The target was an acyl carrier protein from Bacteroidota.

Target sequence: MENFKKTFDKLLIDTLGISQEDIKFDVHFTNDLGADSLDLVELTIEFEKVFKITIPDKDVEQLQTIGDVESYLKKQVELCLKY

Starting antibody Fv, numbered sequentially along each chain: VH: EVKLQESGAELVKPGASVKLSCKASGYTSTLYRMDWVKQRPGQGLEWIGNIISHNGETNYNEKFKNKATLTVDTSSSTAYMQLSSLTSDDSAVYYCARTSLQQDDYGLIEDTFWGQGTSVTVSS VL: DIVMTQSQKFMSTSVGDRVSITCKASQNVEIKVSWYQQKPGKSPKPLIYWADNRQTGVPDRFTGSRSGTDFTLTISNVQSEDLADYFCEQRIQGPPTFGAGTKLELK

The two are predicted to dock like this:
């Protein structure tokens, strides 16, 4: 994905109001960044729109770190190529 | 400018094998799939299978899994399809198609390009 | 396999008209439907991907839409170069399958 990381990081910065320096694989949205439930809903909506995917509520519950979301989105985009 | 150039027409005898090629040029993307599609005169399009660029995964239509073998040479940007044990039912035009996924400021986009087709005629 | 049904084998139209070509999936395919144009002796040309997204370079008179398992390709202001066969395709699951096609003809 040539522009995946740029787009991913931009969404985090714009939606959560964080800096590029805050974006690290093991950073927790709630524990490390102080994101509340509204922030997480807004972030989920933006990822679904930009990456043209649907993220089931069950999967959202498993996505606690920046790395979790990044890995999940990469896999979903790659699955679009299967067929 | 993206182009897919397929190999030339084939006239072959029943029981033989052929290897068709599809060379891509003008592409910079590394995230793509190559699909192969069969079209017989007066009949619709049938998906044969594909190769996914980033992991080399092949996927086959069950109907063609014992007929077609798909490979790719990434250094030459050329995809291949070998058709084995040819019968008259294999007479058709065979297309390759390359689909890439790209991310822009507005979201995920898909670009697909088809080759010109290769005619295979199986006759005794 | 998922069956993609194009119930209209032929459609007659005139230059300047609006025409809609339909395709019904036998089961839920979400938005994973593409539309192709094919002229005699030519390879298919991609028009629409993911139900309603135009491929780069496709005129805006071509639009795709979805209602459940019903998919529609609409051509507004039909031009003479639009007279061709049109196919839908699903890619939600393997094998991808095509509709039988709809031939757009001039009245």
């Amino acid at each position: 994905m040539e522009n995946f990381k740029k787009t991913f990081d931009k969404l985090l910065i714009d939606t959560l109001g964080i800096s590029q320096e805050d974006i690290k694989f093991d950073v927790h949205f709630t524990n490390d960044l102080g994101a509340d439930s509204l922030d997480l809903v807004e972030l989920t909506i933006e990822f679904e729109k930009v990456f043209k995917i649907t993220i089931p509520d069950k999967d959202v519950e498993q996505l606690q770190t920046i790395g979790d979301v990044e890995s999940y989105l990469k896999k979903q985009v790659e699955l679009c190529l299967k067929y | 400018e993206v182009k897919l150039q397929e190999s030339g027409a084939e006239l072959v005898k029943p029981g033989a094998s052929v290897k068709l090629s599809c060379k891509a040029s003008g592409y910079t993307s590394t995230l793509y799939r190559m699909d192969w599609v069969k079209q017989r005169p007066g009949q619709g399009l049938e998906w044969i299978g594909n190769i996914i660029s980033h992991n080399g995964e092949t996927n086959y239509n069950e109907k063609f899994k014992n007929k077609a073998t798909l490979t790719v040479d990434t250094s030459s940007s050329t995809a291949y399809m070998q058709l084995s044990s040819l019968t008259s039912d294999d007479s058709a035009v065979y297309y390759c198609a390359r689909t890439s996924l790209q991310q822009d400021d507005y979201g995920l986009i898909e670009d697909t390009f088809w080759g010109q087709g290769t005619s295979v005629t199986v006759s005794s | 396999d998922i069956v993609m049904t194009q119930s209209q084998k032929f459609m007659s139209t005139s230059v300047g008209d609006r025409v809609s070509i339909t395709c019904k999936a036998s089961q839920n395919v979400e938005i994973k439907v593409s539309w192709y144009q094919q002229k005699p002796g030519k390879s298919p040309k991609p028009l629409i991907y993911w139900a309603d997204n135009r491929q780069t370079g496709v005129p805006d008179r071509f639009t795709g839409s979805r209602s459940g398992t019903d998919f529609t390709l609409t051509i507004s202001n039909v031009q003479s170069e639009d007279l061709a066969d049109y196919f839908c395709e699903q890619r939600i699951q393997g094998p991808p399958t095509f509709g039988a096609g709809t031939k757009l003809e001039l009245k």

All structures and binding outcomes described here were computed, not measured.

The first mutant carried asparagine in place of VH Gly107, in CDR-H3, which seemed to leave predicted affinity higher. The glycine had only grazed the target's Val50, and the asparagine made no lasting contact, so the benefit probably came from reshaping the loop. VH Asp105 gained a salt bridge to target Lys10 and a hydrogen bond from its backbone to Thr7, while VH Tyr106 settled against that threonine. VH Leu108 lost its backbone bond to target Val50. This mutant became the working design.

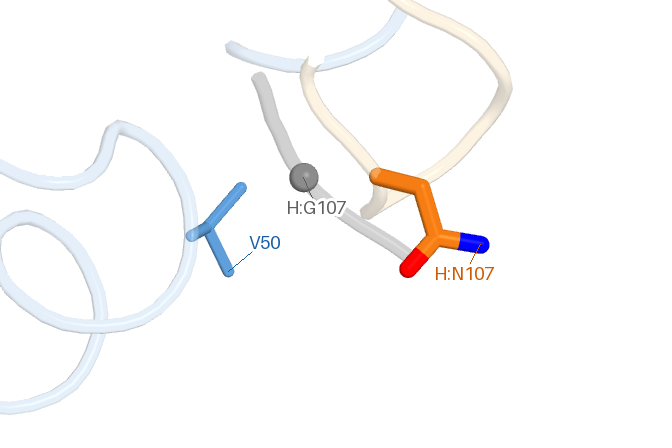
Asparagine in place of VH Gly107 near target Val50, with the old side chain gray, the new one orange and target residues blue. In every panel, a dashed line is a polar contact in that particular model; a bond that most other predictions lack is treated as absent in the text.

With tryptophan in place of VL Arg91, in CDR-L3, computed affinity roughly matched that of the working design. Both side chains lay against the target's last residue, Tyr83. An aromatic ring apparently offered nothing beyond what the long arm of arginine already supplied, and the edit was set aside.

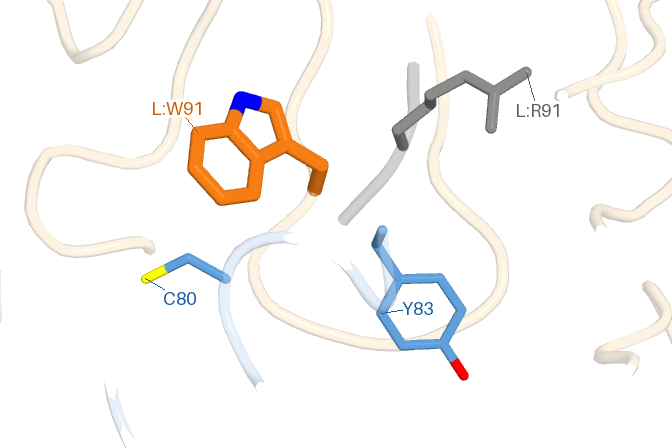
Tryptophan in place of VL Arg91, with target Cys80 and Tyr83.

The form with aspartate in place of VH Asn50, in CDR-H2, was predicted to grip the target far less tightly. The asparagine had hydrogen-bonded to the backbone of target Lys82, whereas the mutant could not be placed on the target with confidence. Aspartate has nearly the same shape but lacks the amide donor, and its charge may have been unwelcome near the target's terminal carboxylate. Asparagine stayed.

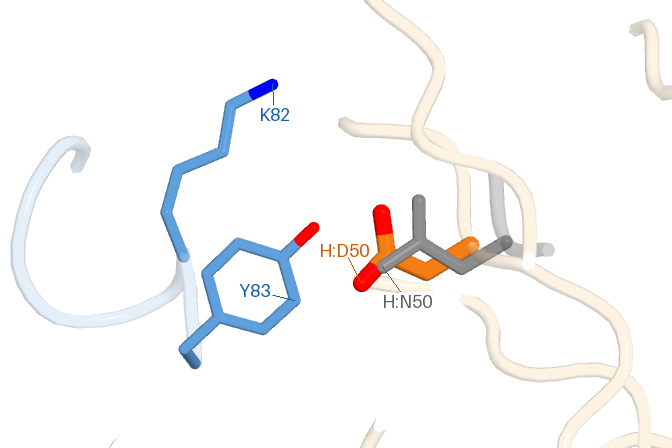
Aspartate in place of VH Asn50, with target Lys82 and Tyr83.

Valine in place of VH Asn59, also in CDR-H2, seemed to hurt predicted binding. It kept the contact with target Lys82 and added Tyr83, while VH Leu101 reached target Met1 and VH Gln103 formed a backbone bond with Glu2. However, VH Trp47 left target Tyr83, VH Ile52 left Lys82, and VH Glu57 lost its salt bridge to that lysine. The branched side chain may have unsettled the seating of the target's tail, and it was not kept.

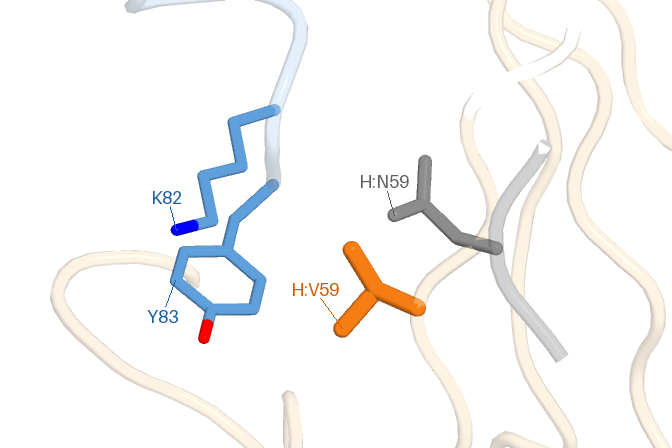
Valine in place of VH Asn59, with target Lys82 and Tyr83.

When phenylalanine was put in place of VH Gln103, in CDR-H3, the model showed a gain in affinity. The glutamine had rested on target Asn3, Thr7 and Phe51, with its backbone hydrogen-bonded to Asn3. Phenylalanine preserved all of this, extended the packing to target Met1 and Phe4, and added a backbone-to-backbone bond with Glu2. A patch lined by a methionine and two aromatic rings plausibly suited a phenyl group better than an amide. The edit joined the working design.

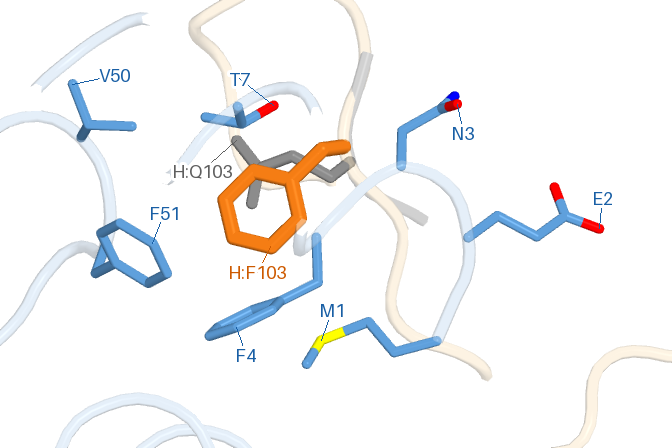
Phenylalanine in place of VH Gln103, with target residues including Met1, Asn3, Phe4, Thr7 and Phe51.

The mutant with serine in place of VH Thr99, in CDR-H3, looked like neither a better nor a worse binder in the prediction. Each residue only brushed target Leu81, although VH Ile52 now packed against that leucine. The threonine's methyl group seemed to matter little, and the working design was left alone.

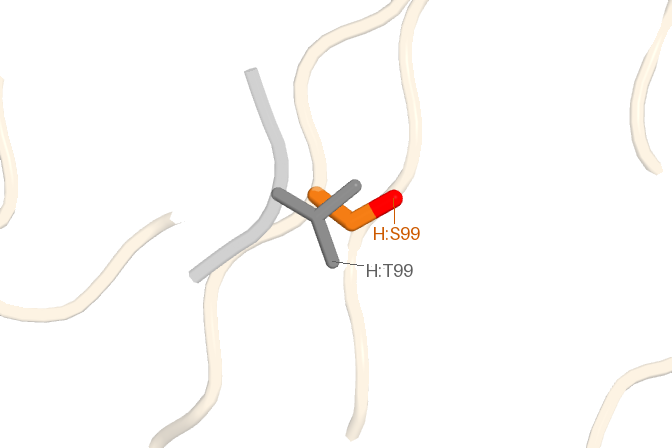
Serine in place of VH Thr99, with no target residue close enough to be drawn.

Asparagine in place of VL Arg91 appeared to raise the computed affinity. Like the arginine, it packed against target Tyr83, but it also formed a hydrogen bond to that residue's backbone. A short amide may have been better placed to reach the main chain than a long, flexible cation. The edit was carried forward.

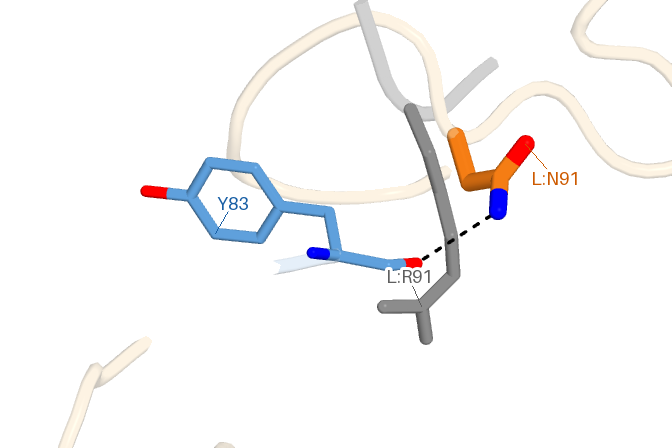
Asparagine in place of VL Arg91, with target Tyr83.

With tyrosine in place of VH Arg33, in CDR-H1, predicted affinity fell far below that of the working design. The arginine had both packed against target Leu81 and Tyr83 and hydrogen-bonded to their backbones; with tyrosine, no reliable arrangement of the complex emerged. A guanidinium group can donate to several oxygens at once and offset the negative charge at a chain's end, which a phenol probably could not reproduce. Arginine was retained.

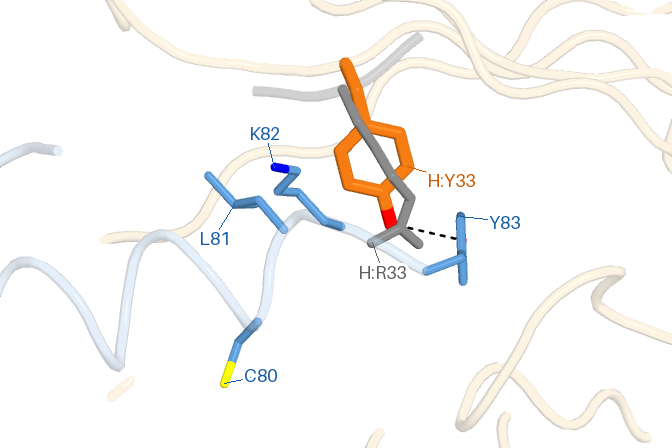
Tyrosine in place of VH Arg33, with target Cys80, Leu81, Lys82 and Tyr83.

The form with aspartate in place of VH Leu31, in CDR-H1, was expected to hold the target more tightly. The leucine's packing against target Met1, Glu78 and Leu81 gave way to a hydrogen bond with the Met1 backbone, and VH His54 lost touch with target Glu78. A carboxylate is a natural partner for the amino end of a chain, which may explain why the exchange paid off. This became the working design.

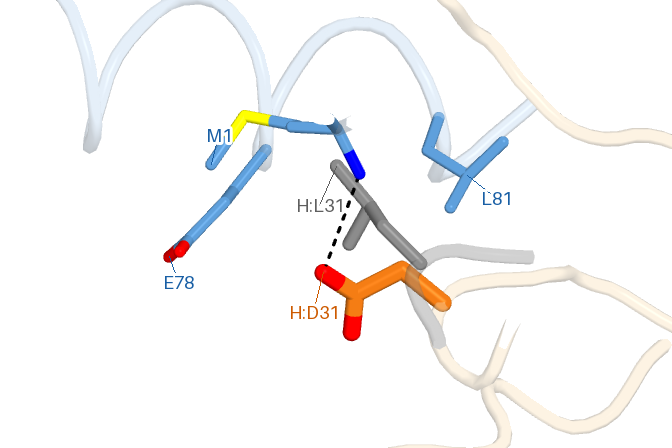
Aspartate in place of VH Leu31, with target Met1, Glu78 and Leu81.

Glutamate in place of VH Asp105, in CDR-H3, seemed to weaken modelled binding. The residue's backbone still bonded to target Thr7, but its salt bridge to Lys10 disappeared. VH Tyr106 also came away from target Thr7, and VH Asn59 from Lys82. Since the charge was unchanged, the extra methylene presumably put the carboxylate out of position. The shorter acid remained.

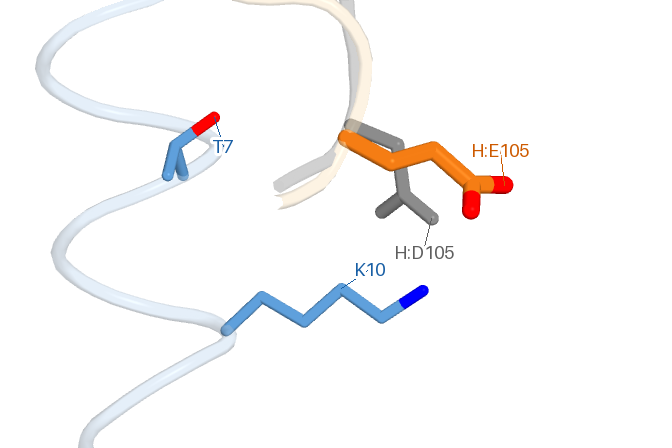
Glutamate in place of VH Asp105, with target Thr7 and Lys10.

Restoring arginine in place of VL Asn91 brought neither a clear gain nor a clear loss of predicted affinity. The hydrogen bond to the backbone of target Tyr83 vanished, the packing on that residue persisted, and VH Tyr27 picked up a contact with target Glu2. Asparagine stayed in the working design, but its earlier advantage now looked uncertain, or dependent on the rest of the binder.

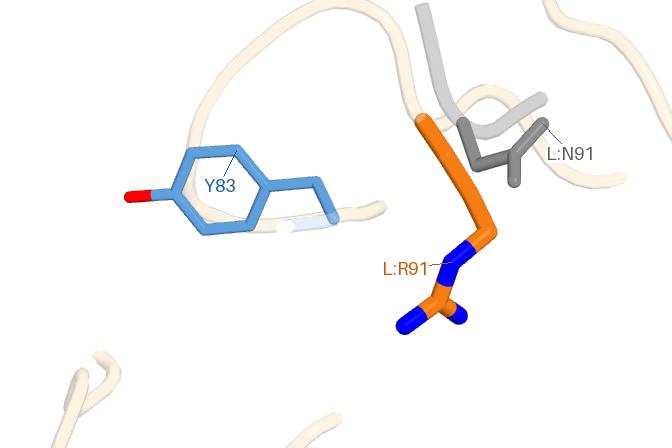
Arginine in place of VL Asn91, with target Tyr83.

The mutant with tryptophan in place of VH Ile52, in CDR-H2, looked about as good a binder as the working design in the calculation. Where the isoleucine had leaned on target Lys82, the larger ring leaned on Leu81. VL Lys32 gained a hydrogen bond to the backbone of target Cys80, while VH Glu57 lost its salt bridge to Lys82. These changes may have cancelled out, and isoleucine was kept.

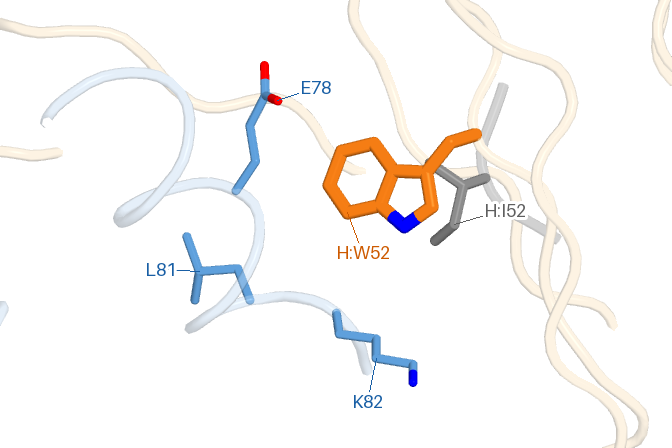
Tryptophan in place of VH Ile52, with target Glu78, Leu81 and Lys82.

Tyrosine in place of VH Gln102, in CDR-H3, seemed to leave the expected affinity higher. The glutamine had scarcely reached target Glu2, whereas the tyrosine packed against it, and neighbouring VH Leu101 gained a contact with target Cys80. The broad, rigid ring may have covered this edge of the site more fully and steadied the loop. The edit entered the working design.

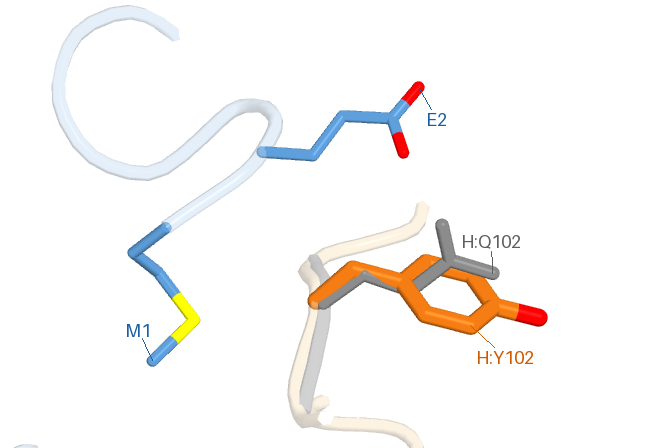
Tyrosine in place of VH Gln102, with target Met1 and Glu2.

With aspartate in place of VH Tyr106, in CDR-H3, computed affinity decreased. The tyrosine had packed against target Thr7, Lys10, Leu11 and Val50, and hydrogen-bonded to Asp14 and to the backbones of Lys10 and Leu11. Aspartate met only target Lys10, forming a salt bridge, while VH Asp105 lost both its own bridge to that lysine and its bond to Thr7. One ion pair had thus replaced another, and a new bond from VL Asn53 to target Lys52 apparently could not make up for the missing ring. Tyrosine stayed.

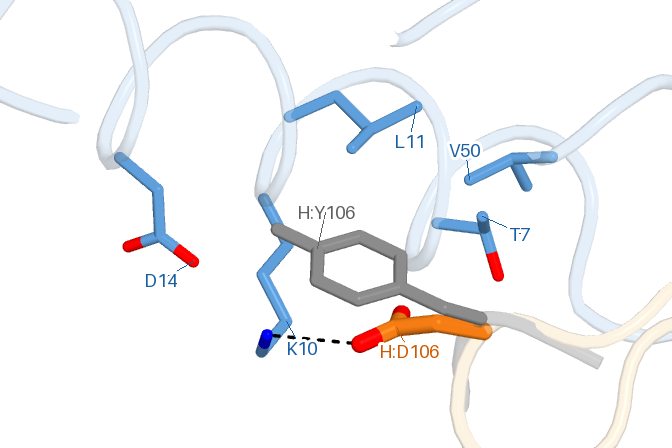
Aspartate in place of VH Tyr106, with target Thr7, Lys10, Leu11, Asp14 and Val50.

The form with isoleucine in place of VH Leu101, in CDR-H3, was predicted to grip the target about as tightly as the working design. Both isomers packed against target Met1, Cys80 and Leu81, and VH Ile52 gained a contact with Leu81. This nonpolar spot seemed indifferent to where the side chain branched, and leucine was retained.

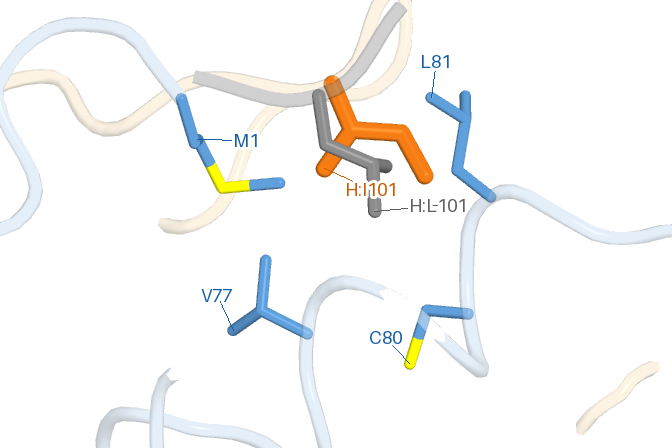
Isoleucine in place of VH Leu101, with target Met1, Val77, Cys80 and Leu81.

The best design overall therefore carried Asp31, Tyr102, Phe103 and Asn107 in VH, and Asn91 in VL. It was predicted to bind far better than the starting antibody, through a confidently modelled interface.

Final sequence: VH: EVKLQESGAELVKPGASVKLSCKASGYTSTDYRMDWVKQRPGQGLEWIGNIISHNGETNYNEKFKNKATLTVDTSSSTAYMQLSSLTSDDSAVYYCARTSLYFDDYNLIEDTFWGQGTSVTVSS VL: DIVMTQSQKFMSTSVGDRVSITCKASQNVEIKVSWYQQKPGKSPKPLIYWADNRQTGVPDRFTGSRSGTDFTLTISNVQSEDLADYFCEQNIQGPPTFGAGTKLELK

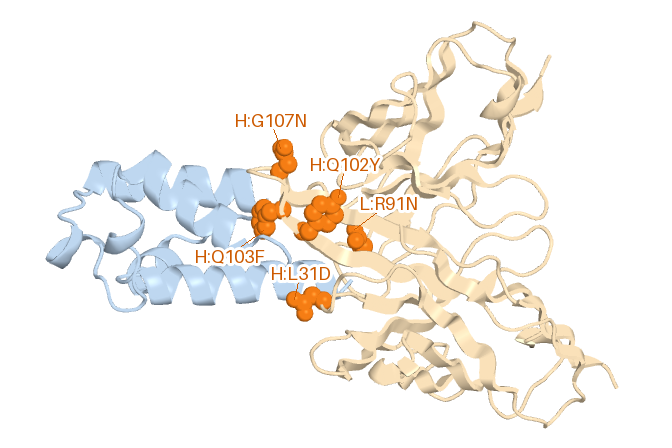
The whole final complex, with the target pale blue, the binder pale orange and side chains that differ from the start shown as orange spheres.

The predictions favored a binder that held both ends of the target chain and the helical surface beside them. At the carboxyl end, they called for hydrogen-bond donors to the backbone of target Leu81 to Tyr83, above all arginine at VH 33 and asparagine at VH 50. Around these, VH Asn59, VH Trp47 and VL Pro96 cradled the tail, and VH Glu57 paired with target Lys82. At the amino end, they favored aspartate at VH 31 for the backbone of target Met1, tyrosine at VH 102 against Glu2, and phenylalanine at VH 103 against Met1, Phe4 and Phe51. Along the first helix, they favored aspartate at VH 105 for target Lys10 and tyrosine at VH 106 to combine packing with hydrogen bonds, with asparagine at VH 107 probably helping indirectly.

There was latitude at VH 52, 99 and 101 among the residues tried, and at VL 91, where asparagine had at most an uncertain edge. The edits most to be avoided in the predictions were tyrosine at VH 33 and aspartate at VH 50, followed by valine at VH 59, the longer acid at VH 105, and trading the ring at VH 106 for a charge.